The target was a NIPSNAP domain-containing protein from Rothia, possibly a single domain of it. Its site combined a patch of strands with neighbouring helices and loops.

Target sequence: MQVELTRFRVRKGQEERAVEWMHFLRQNMDAVEQTLAPEKMYVETIFSEVRDGHMYLYWYSVQEQGAQPVEESEYRVDKEHLRFWREVIDPTFPGEDLTMEVLMMLPDVRKVASG

Starting nanobody: QVQLVESGGGSVQAGGSLRLSCAASGVPLSTLKMGWFRQAPGKQREFVAAIYNSGDETYYADSVKGRFTITRDNAKNTMYLQMDSLKPEDTAVYYCNALAFRGYILRPLYWGQGTQVTVSS

Folding the sequences together gives this model.
């Protein structure tokens, strides 16, 4: 299993747009689910915080090891998601991976995730 | 695995040009959002340029706008940074990075090892 947590910075002035983005994802969950299974993305969770005058979005994921990036999707939901990304995420902030120290998981959950 | 390898750094006189390359392996370039950052001695890493996986949207730091051009070649799986009208202030280690799109999320974050650019007055 590949477990990652990465933080991205929201562009100054785009904080409300970031909230709209999260609402968009919640309203389109059926379409989102269609993209997760083929990529073996078992869990994807987005957290937010405001710290030192900046908004941050934290992307937490649990995915099958060795999953490959895919080409840009034809689905409208994917196109709108990428439009939000371009509007909201500060390209001048390099993104920061946080270190995963330990994964604690019940065996029954691990069996479902593996397959 | 995605790997990023920078090349093309070196020394040049002010007003000169260099072209940096960032070769990606393990994934088609078209699935990546890529960028360049640089770090001068004693300074924090700063943004230089970015290009989205569609290839038609680019961003530049104000300090390099009009002088630097980011491009990519999907057939060679390589991103380039053309640096023209170089100034001593452009002296730094240049790093490429990439974010891979996976459905709705850019994952994972990758960095190259860096390439030195030195601009003499």
């Amino acid at each position: 299993m590949q477990v990652e947590l990465t933080r991205f910075r929201v562009r100054k002035g785009q904080e409300e747009r970031a909230v709209e983005w999260m609402h968009f994802l919640r309203q389109n969950m059926d379409a989102v689910e269609q993209t997760l299974a083929p990529e073996k993305m078992y869990v994807e969770t987005i957290f937010s915080e405001v710290r030192d005058g900046h908004m941050y979005l934290y992307w937490y994921s649990v995915q099958e090891q060795g999953a490959q990036p895919v080409e840009e999707s034809e689905y409208r939901v994917d196109k709108e998601h990428l439009r939000f990304w371009r509007e909201v995420i500060d390209p001048t902030f390099p993104g920061e991976d946080l270190t995963m120290e330990v994964l604690m998981m019940l065996p029954d959950v691990r069996k479902v995730a593996s397959g | 695995q995605v790997q990023l390898v920078e090349s093309g750094g070196g020394s040049v006189q002010a007003g000169g040009s260099l072209r940096l390359s960032c070769a990606a392996s393990g994934v088609p370039l078209s699935t990546l959002k890529m960028g360049w950052f640089r770090q001068a001695p004693g300074k924090q890493r700063e943004f230089v340029a970015a290009i989205y996986n569609s290839g038609d949207e680019t961003y530049y730091a104000d300090s390099v706008k009009g002088r630097f051009t980011i491009t990519r070649d999907n057939a060679k799986n390589t991103m380039y940074l053309q640096m023209d009208s170089l100034k001593p202030e452009d002296t730094a280690v240049y790093y490429c990075n990439a974010l891979a799109f996976r459905g709705y999320i850019l994952r994972p974050l990758y960095w190259g090892q860096g390439t030195q650019v030195t601009v003499s007055s």

Numbering is sequential along each chain. Initially, the binder's CDR3 lay against target strand residues F8 and W59 and helical residues V32, H81 and W85. CDR2 met target R86, and the framework covered the target loop around P94. All structures and binding outcomes were computed, not measured. Each variant was built on and compared with the reference, the best design so far. Substituted residues are always the binder's, and their contacts the target's.

## Variant 1

G26->L + Y52->I + I105->V replaced residues that grazed Q68, lay against W85 and R86, and touched W59, respectively. Carrying these, the binder was impaired in predicted binding. No reliable pose emerged to show why.

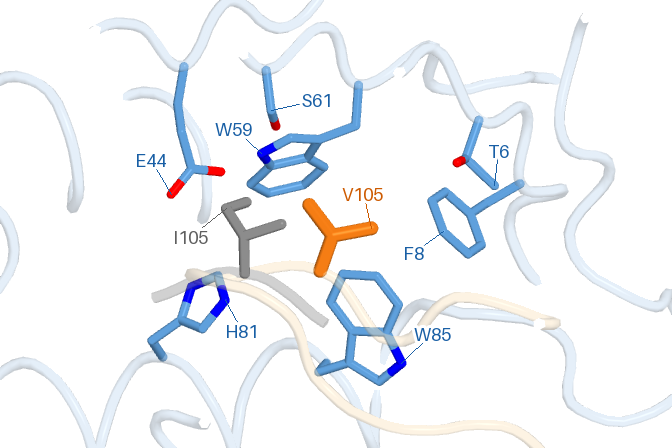
I105->V near target F8, W59 and W85, with the old side chain gray, the new one orange and target residues blue. These views use one predicted model apiece and draw its polar contacts as dashes; a bond that most other predictions lack is treated as absent in the text.

## Variant 2

P28->S + Y104->F changed a proline without lasting contacts and a tyrosine that sat among L25, V32 and H81, hydrogen-bonding to D78. The modelled grip stayed about the same, and the reference was kept. Phenylalanine occupied the same helical pocket and gained a backbone hydrogen bond to E44, suggesting the hydroxyl was dispensable.

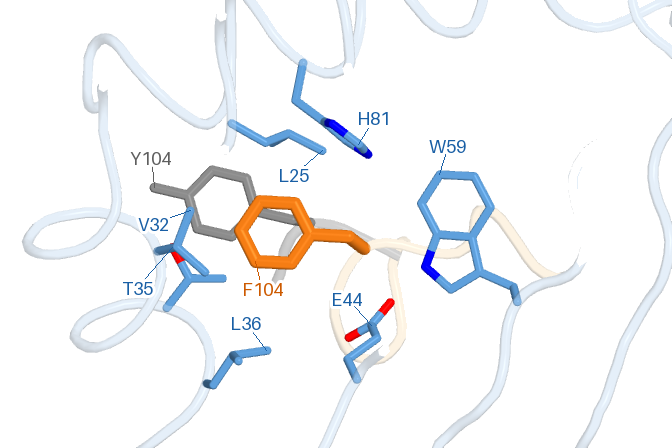
Y104->F among target L25, V32 and H81.

## Variant 3

T31->D + Y52->Q + E57->K altered the contact with E71, the packing on W85 and R86, and a salt bridge to R86. The variant was a worse predicted binder than the reference. Its pose was uncertain, but placing like charges near target E71 and R86 may have hurt.

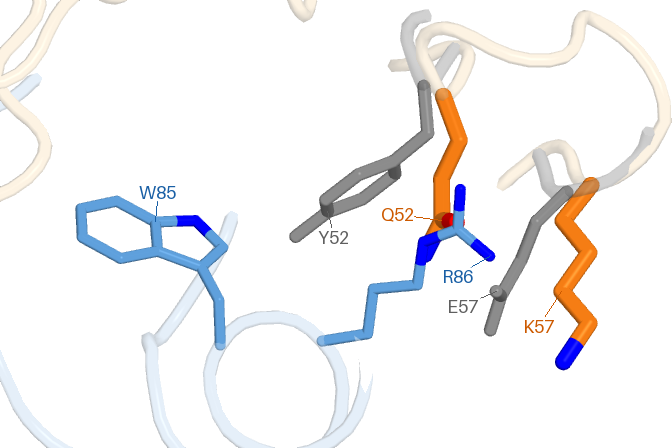
Y52->Q + E57->K laid onto the earlier pose, beside target W85 and R86.

## Variant 4

Y52->F + F101->T changed one ring lying on W85 and R86 and another on L82. Together they made the computed interaction weaker. Without a dependable pose, neither the lost hydroxyl nor the lost ring could be blamed.

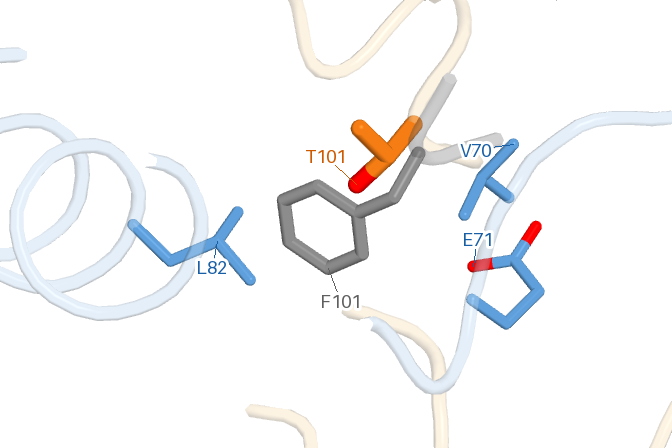
F101->T near target V70, E71 and L82.

## Variant 5

A100->D + L106->A replaced residues resting on P69 and W85. According to the model, binding increased, and this became the reference. Aspartate only brushed P69, but alanine touched F8, W59 and W85, while binder R102 gained P69 and E71. The loop may have settled differently against the strands.

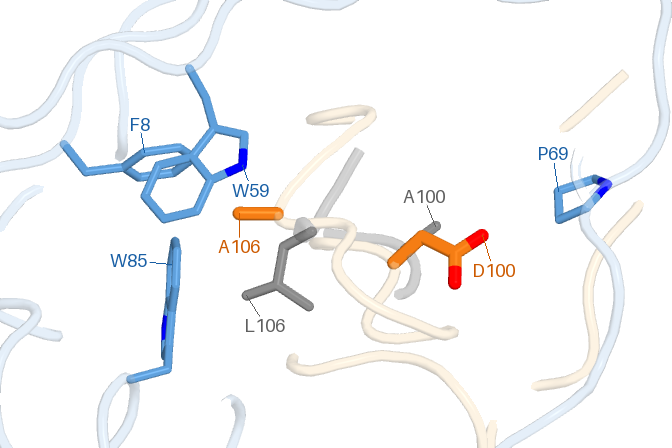
A100->D + L106->A with target F8, W59, P69 and W85.

## Variant 6

Y104->F + L109->N changed the tyrosine against V32, T35 and H81 and the leucine against G95 and D97. Bearing both, the binder was predicted to bind about as strongly, and neither was kept. Phenylalanine again filled the pocket and asparagine hydrogen-bonded to the G95 backbone, gains perhaps offset by contacts lost at binder R102.

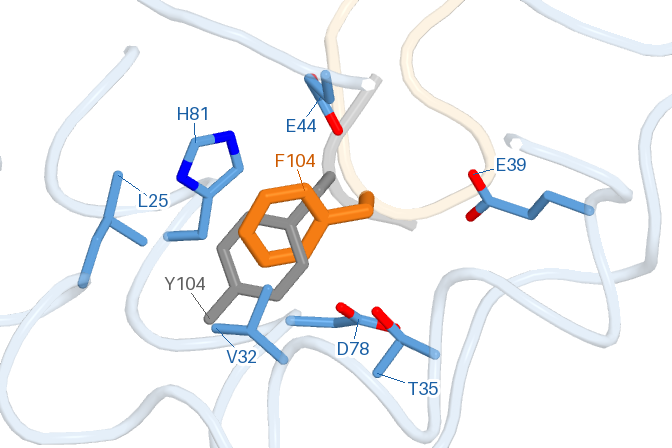
Y104->F among target V32, T35, D78 and H81.

## Variant 7

In S30->T + G103->S + L109->P, the original serine had no stable partner, the glycine grazed E39, D78 and H81, and the leucine touched G95 and D97. Predicted binding improved, and all three were carried forward. In a shifted pose, binder S103 met Y75 and made a backbone hydrogen bond to H81, while proline kept G95. Replacing glycine and adding proline may have stiffened CDR3.

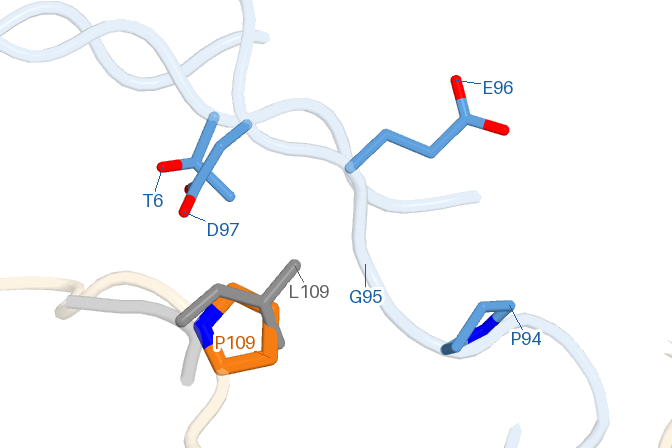
L109->P beside target P94, G95 and D97.

## Variant 8

E57->Q + N97->F removed the charge paired with R86 and enlarged a residue that brushed P94. The modelled grip was greatly loosened. No trustworthy pose remained, though a lost salt bridge or crowding at the base of CDR3 could be responsible.

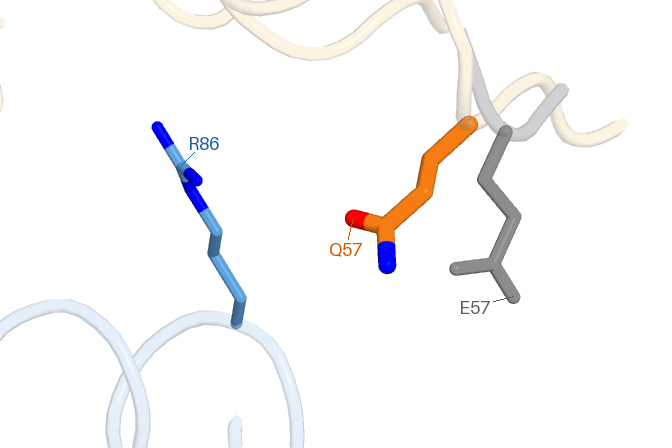
E57->Q beside target R86.

## Variant 9

A50->F + F101->L + Y104->R changed residues that skimmed P91, leaned on W85 and filled the helical pocket. This variant was computed to be a worse binder than the reference. Phenylalanine packed on P91 and leucine kept W85. Arginine formed salt bridges with E44 and D78 but left L25 and V32, possibly a poor exchange for nonpolar packing.

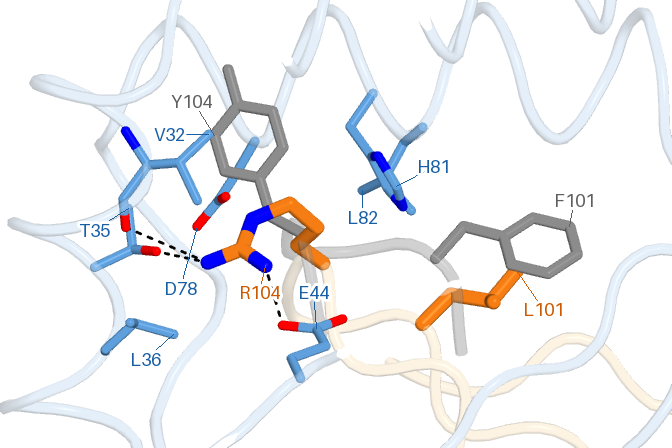
F101->L + Y104->R with target E44, D78, H81 and L82.

## Variant 10

P109->N alone replaced the proline lying on G95. Relative to the reference, it made the predicted interaction weaker. Asparagine added a hydrogen bond to the G95 backbone, but the pose moved and binder S103, Y104 and I105 lost contacts. Since asparagine had been tolerated in place of leucine in variant 6, losing proline's rigidity was the likelier problem.

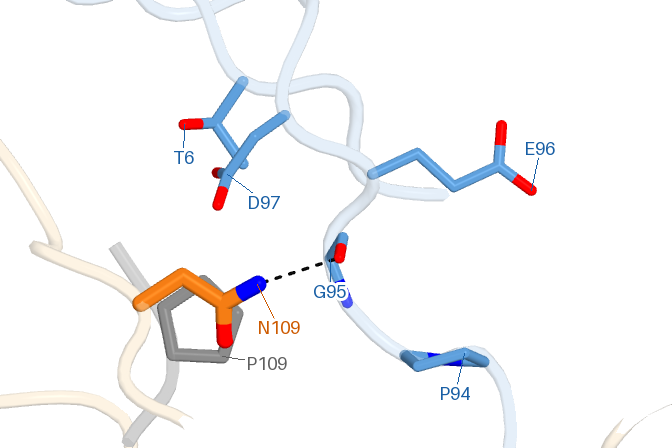
P109->N beside target P94, G95 and D97.

## Variant 11

E57->Q + Y104->Q + A106->P changed the partner of R86, the pocket tyrosine, and the alanine on F8, W59 and W85. In the model, binding decreased sharply. Binder Q57 lost R86, and Q104 traded most of the packing for hydrogen bonds. Proline, lacking an amide hydrogen, lost the backbone bond to E44 and retained only W85. Each loss may have contributed.

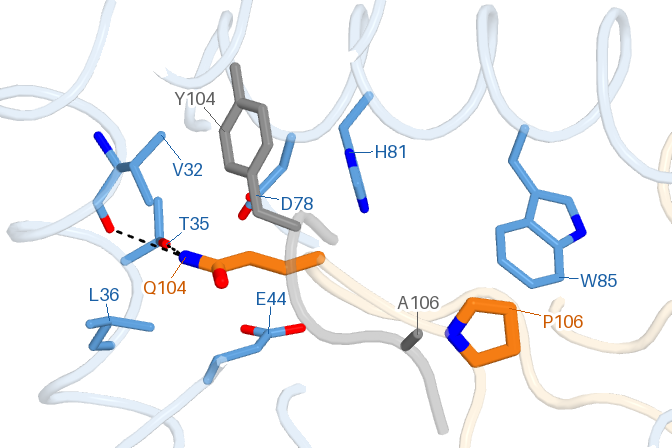
Y104->Q + A106->P with target T35, E44, H81 and W85.

## Variant 12

K33->N + E57->R + P109->L replaced residues that grazed P91, paired with R86 and rested on G95. Bearing these, the binder was expected to bind far less strongly. Asparagine skimmed W85 and leucine kept G95, but arginine found no steady partner. Charge reversal and a looser CDR3 were both plausible causes.

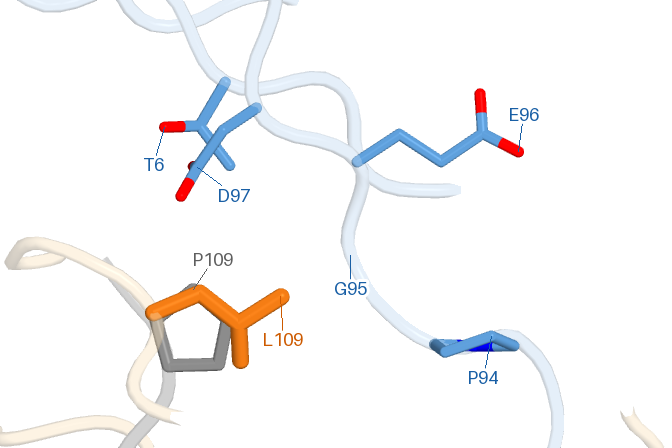
P109->L beside target P94, G95 and D97.

## Variant 13

In G55->V + Y59->S + A106->L, the glycine had no lasting contact, the tyrosine held R11 and P91, and the alanine touched F8, W59 and W85. Modelled binding was impaired. Leucine preserved alanine's contacts and valine made none, whereas serine lost R11 and binder E57 lost its bridge to R86. The damage therefore probably lay in CDR2.

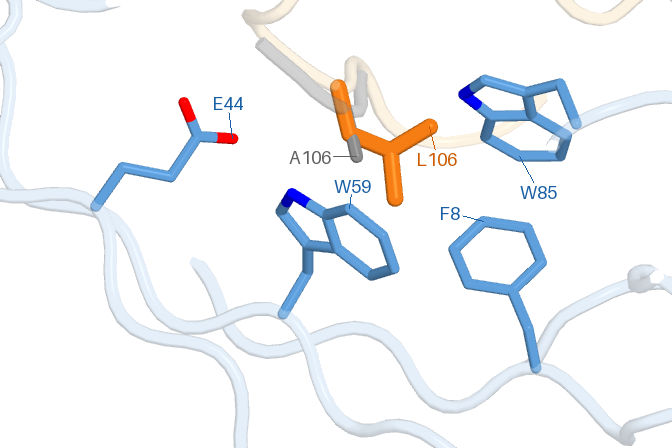
A106->L with target F8, E44, W59 and W85.

## Variant 14

L29->Y + Y104->V + A106->F altered a leucine without steady contacts, the pocket tyrosine, and the alanine on F8, W59 and W85. The predicted grip tightened, making this the reference. Binder Y29 reached P69, V104 packed against V32, T35 and H81, and F106 added T6 while keeping the backbone bond to E44. A ring plausibly suited that aromatic patch, though no substitution was tested alone.

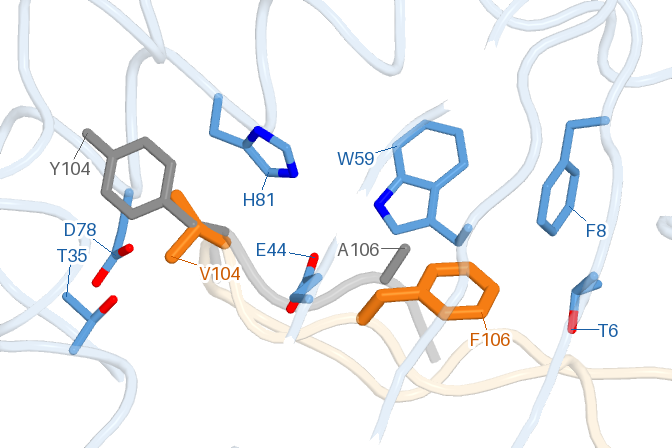
Y104->V + A106->F with target T6, F8, T35, W59 and H81.

## Variant 15

E57->D + V104->F + F106->Y changed the partner of R86, the pocket valine and the ring on the aromatic patch. The result was a worse predicted binder. Aspartate, perhaps too short, scarcely reached R86. Phenylalanine spread through the pocket without valine's backbone bond to D78, and tyrosine hydrogen-bonded to T6 but left W85.

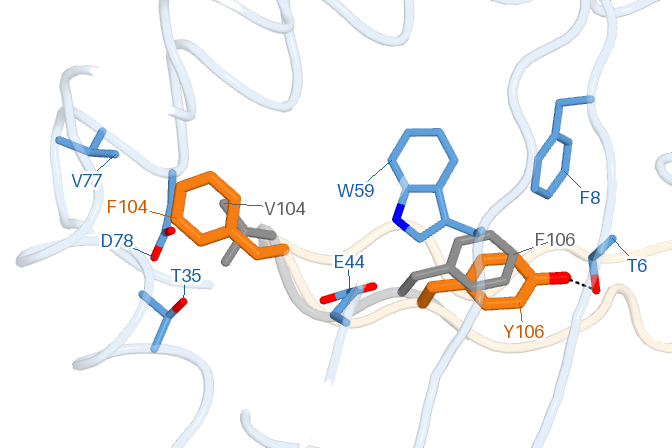
V104->F + F106->Y with target T6, F8, W59 and D78.

## Variant 16

L99->I + V104->F replaced the leucine on F8 and W85 and the valine on V32, T35 and H81. The pair made the computed interaction weaker. Isoleucine only grazed its partners, and phenylalanine again lacked the backbone bond to D78. Wider pocket contact apparently did not compensate.

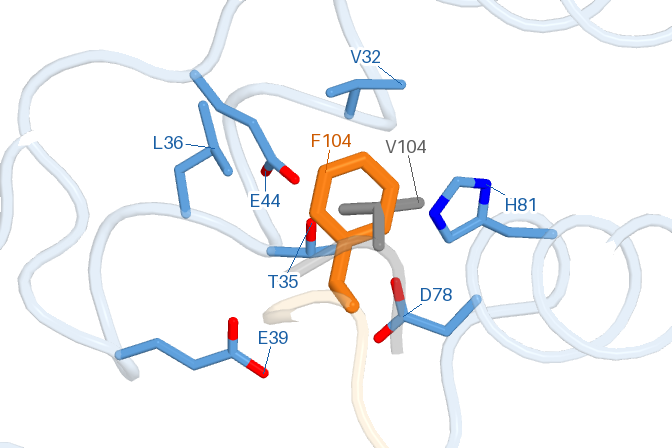
V104->F among target V32, L36, D78 and H81.

## Variant 17

F101->I alone replaced the ring against L82 and W85. According to the model, binding increased, and the substitution was kept. Isoleucine retained only W85, but binder L32 gained W85, binder E57 bridged to R11, and binder R102 hydrogen-bonded to the V70 backbone. The smaller side chain may have let these residues approach.

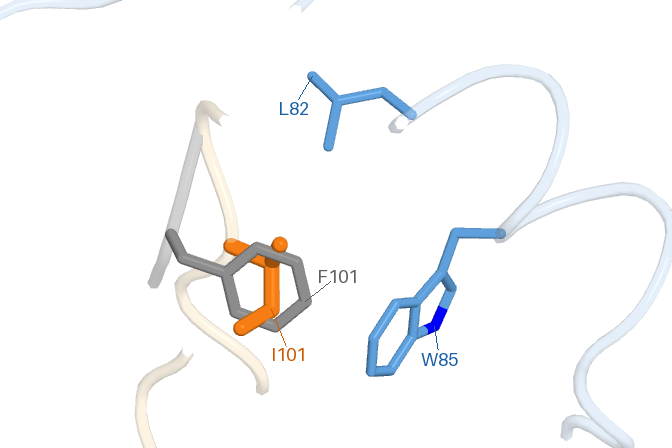
F101->I beside target L82 and W85.

## Variant 18

G55->N + L99->I changed a glycine without a stable partner and the leucine on F8 and W85. Bearing both, the binder was predicted to bind less strongly. Asparagine brushed R86 and isoleucine kept both partners, but binder Y29, L32 and N53 lost contacts. Either substitution could have disturbed the neighbouring loops.

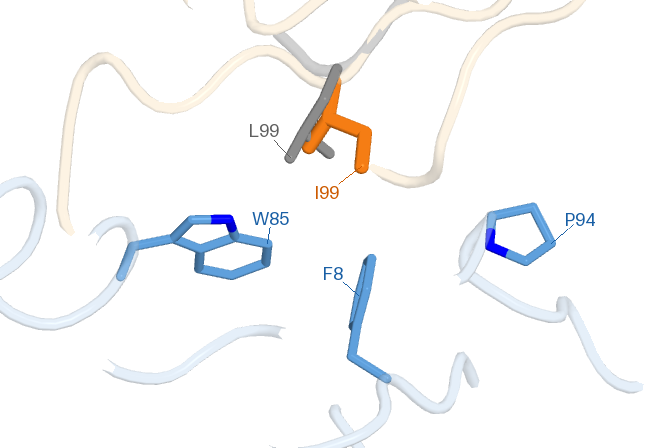
L99->I with target F8, W85 and P94.

## What the predictions favored

Variant 17 was the best design, with a confidently modelled interface and far better predicted binding than the start. It carried L29->Y + S30->T + A100->D + F101->I + G103->S + Y104->V + L106->F + L109->P.

Final sequence: QVQLVESGGGSVQAGGSLRLSCAASGVPYTTLKMGWFRQAPGKQREFVAAIYNSGDETYYADSVKGRFTITRDNAKNTMYLQMDSLKPEDTAVYYCNALDIRSVIFRPPYWGQGTQVTVSS

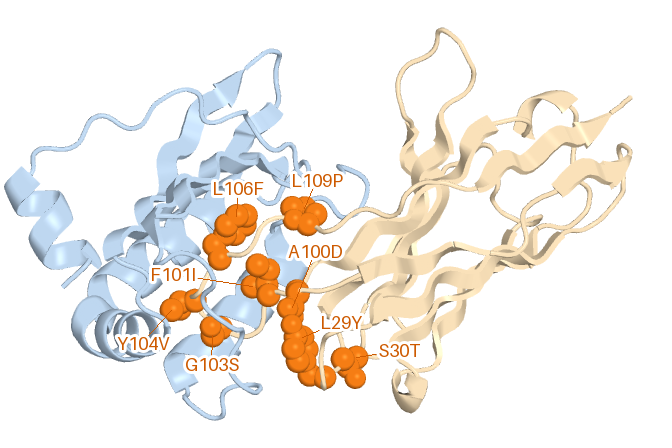
The final complex, with the target pale blue, the binder pale orange and side chains differing from the start as orange spheres.

The predictions favored a largely nonpolar CDR3 contact surface: valine at binder position 104 in the helical pocket, isoleucine at 105 against target T35 and L36, and phenylalanine at 106 on target F8, W59 and W85, its backbone bonded to target E44. Leucine at 99 and isoleucine at 101 also covered target W85, and proline at 109 probably held the loop's shape. Around this core, the favored designs kept binder E57 and Y59 facing target R86 and R11, and framework aromatics F37, F47 and W111 on target T92 and P94.

The predictions disfavored variants that neutralized, reversed or shortened binder E57, replaced binder Y52, Y59 or P109, or placed isoleucine at 99, arginine or glutamine at 104, or proline or tyrosine at 106. Phenylalanine at 104 was tolerated in place of tyrosine, but both variants using it to replace valine fared worse. Only F101->I and P109->N were tested alone, so the other preferences remain inferences from combined substitutions.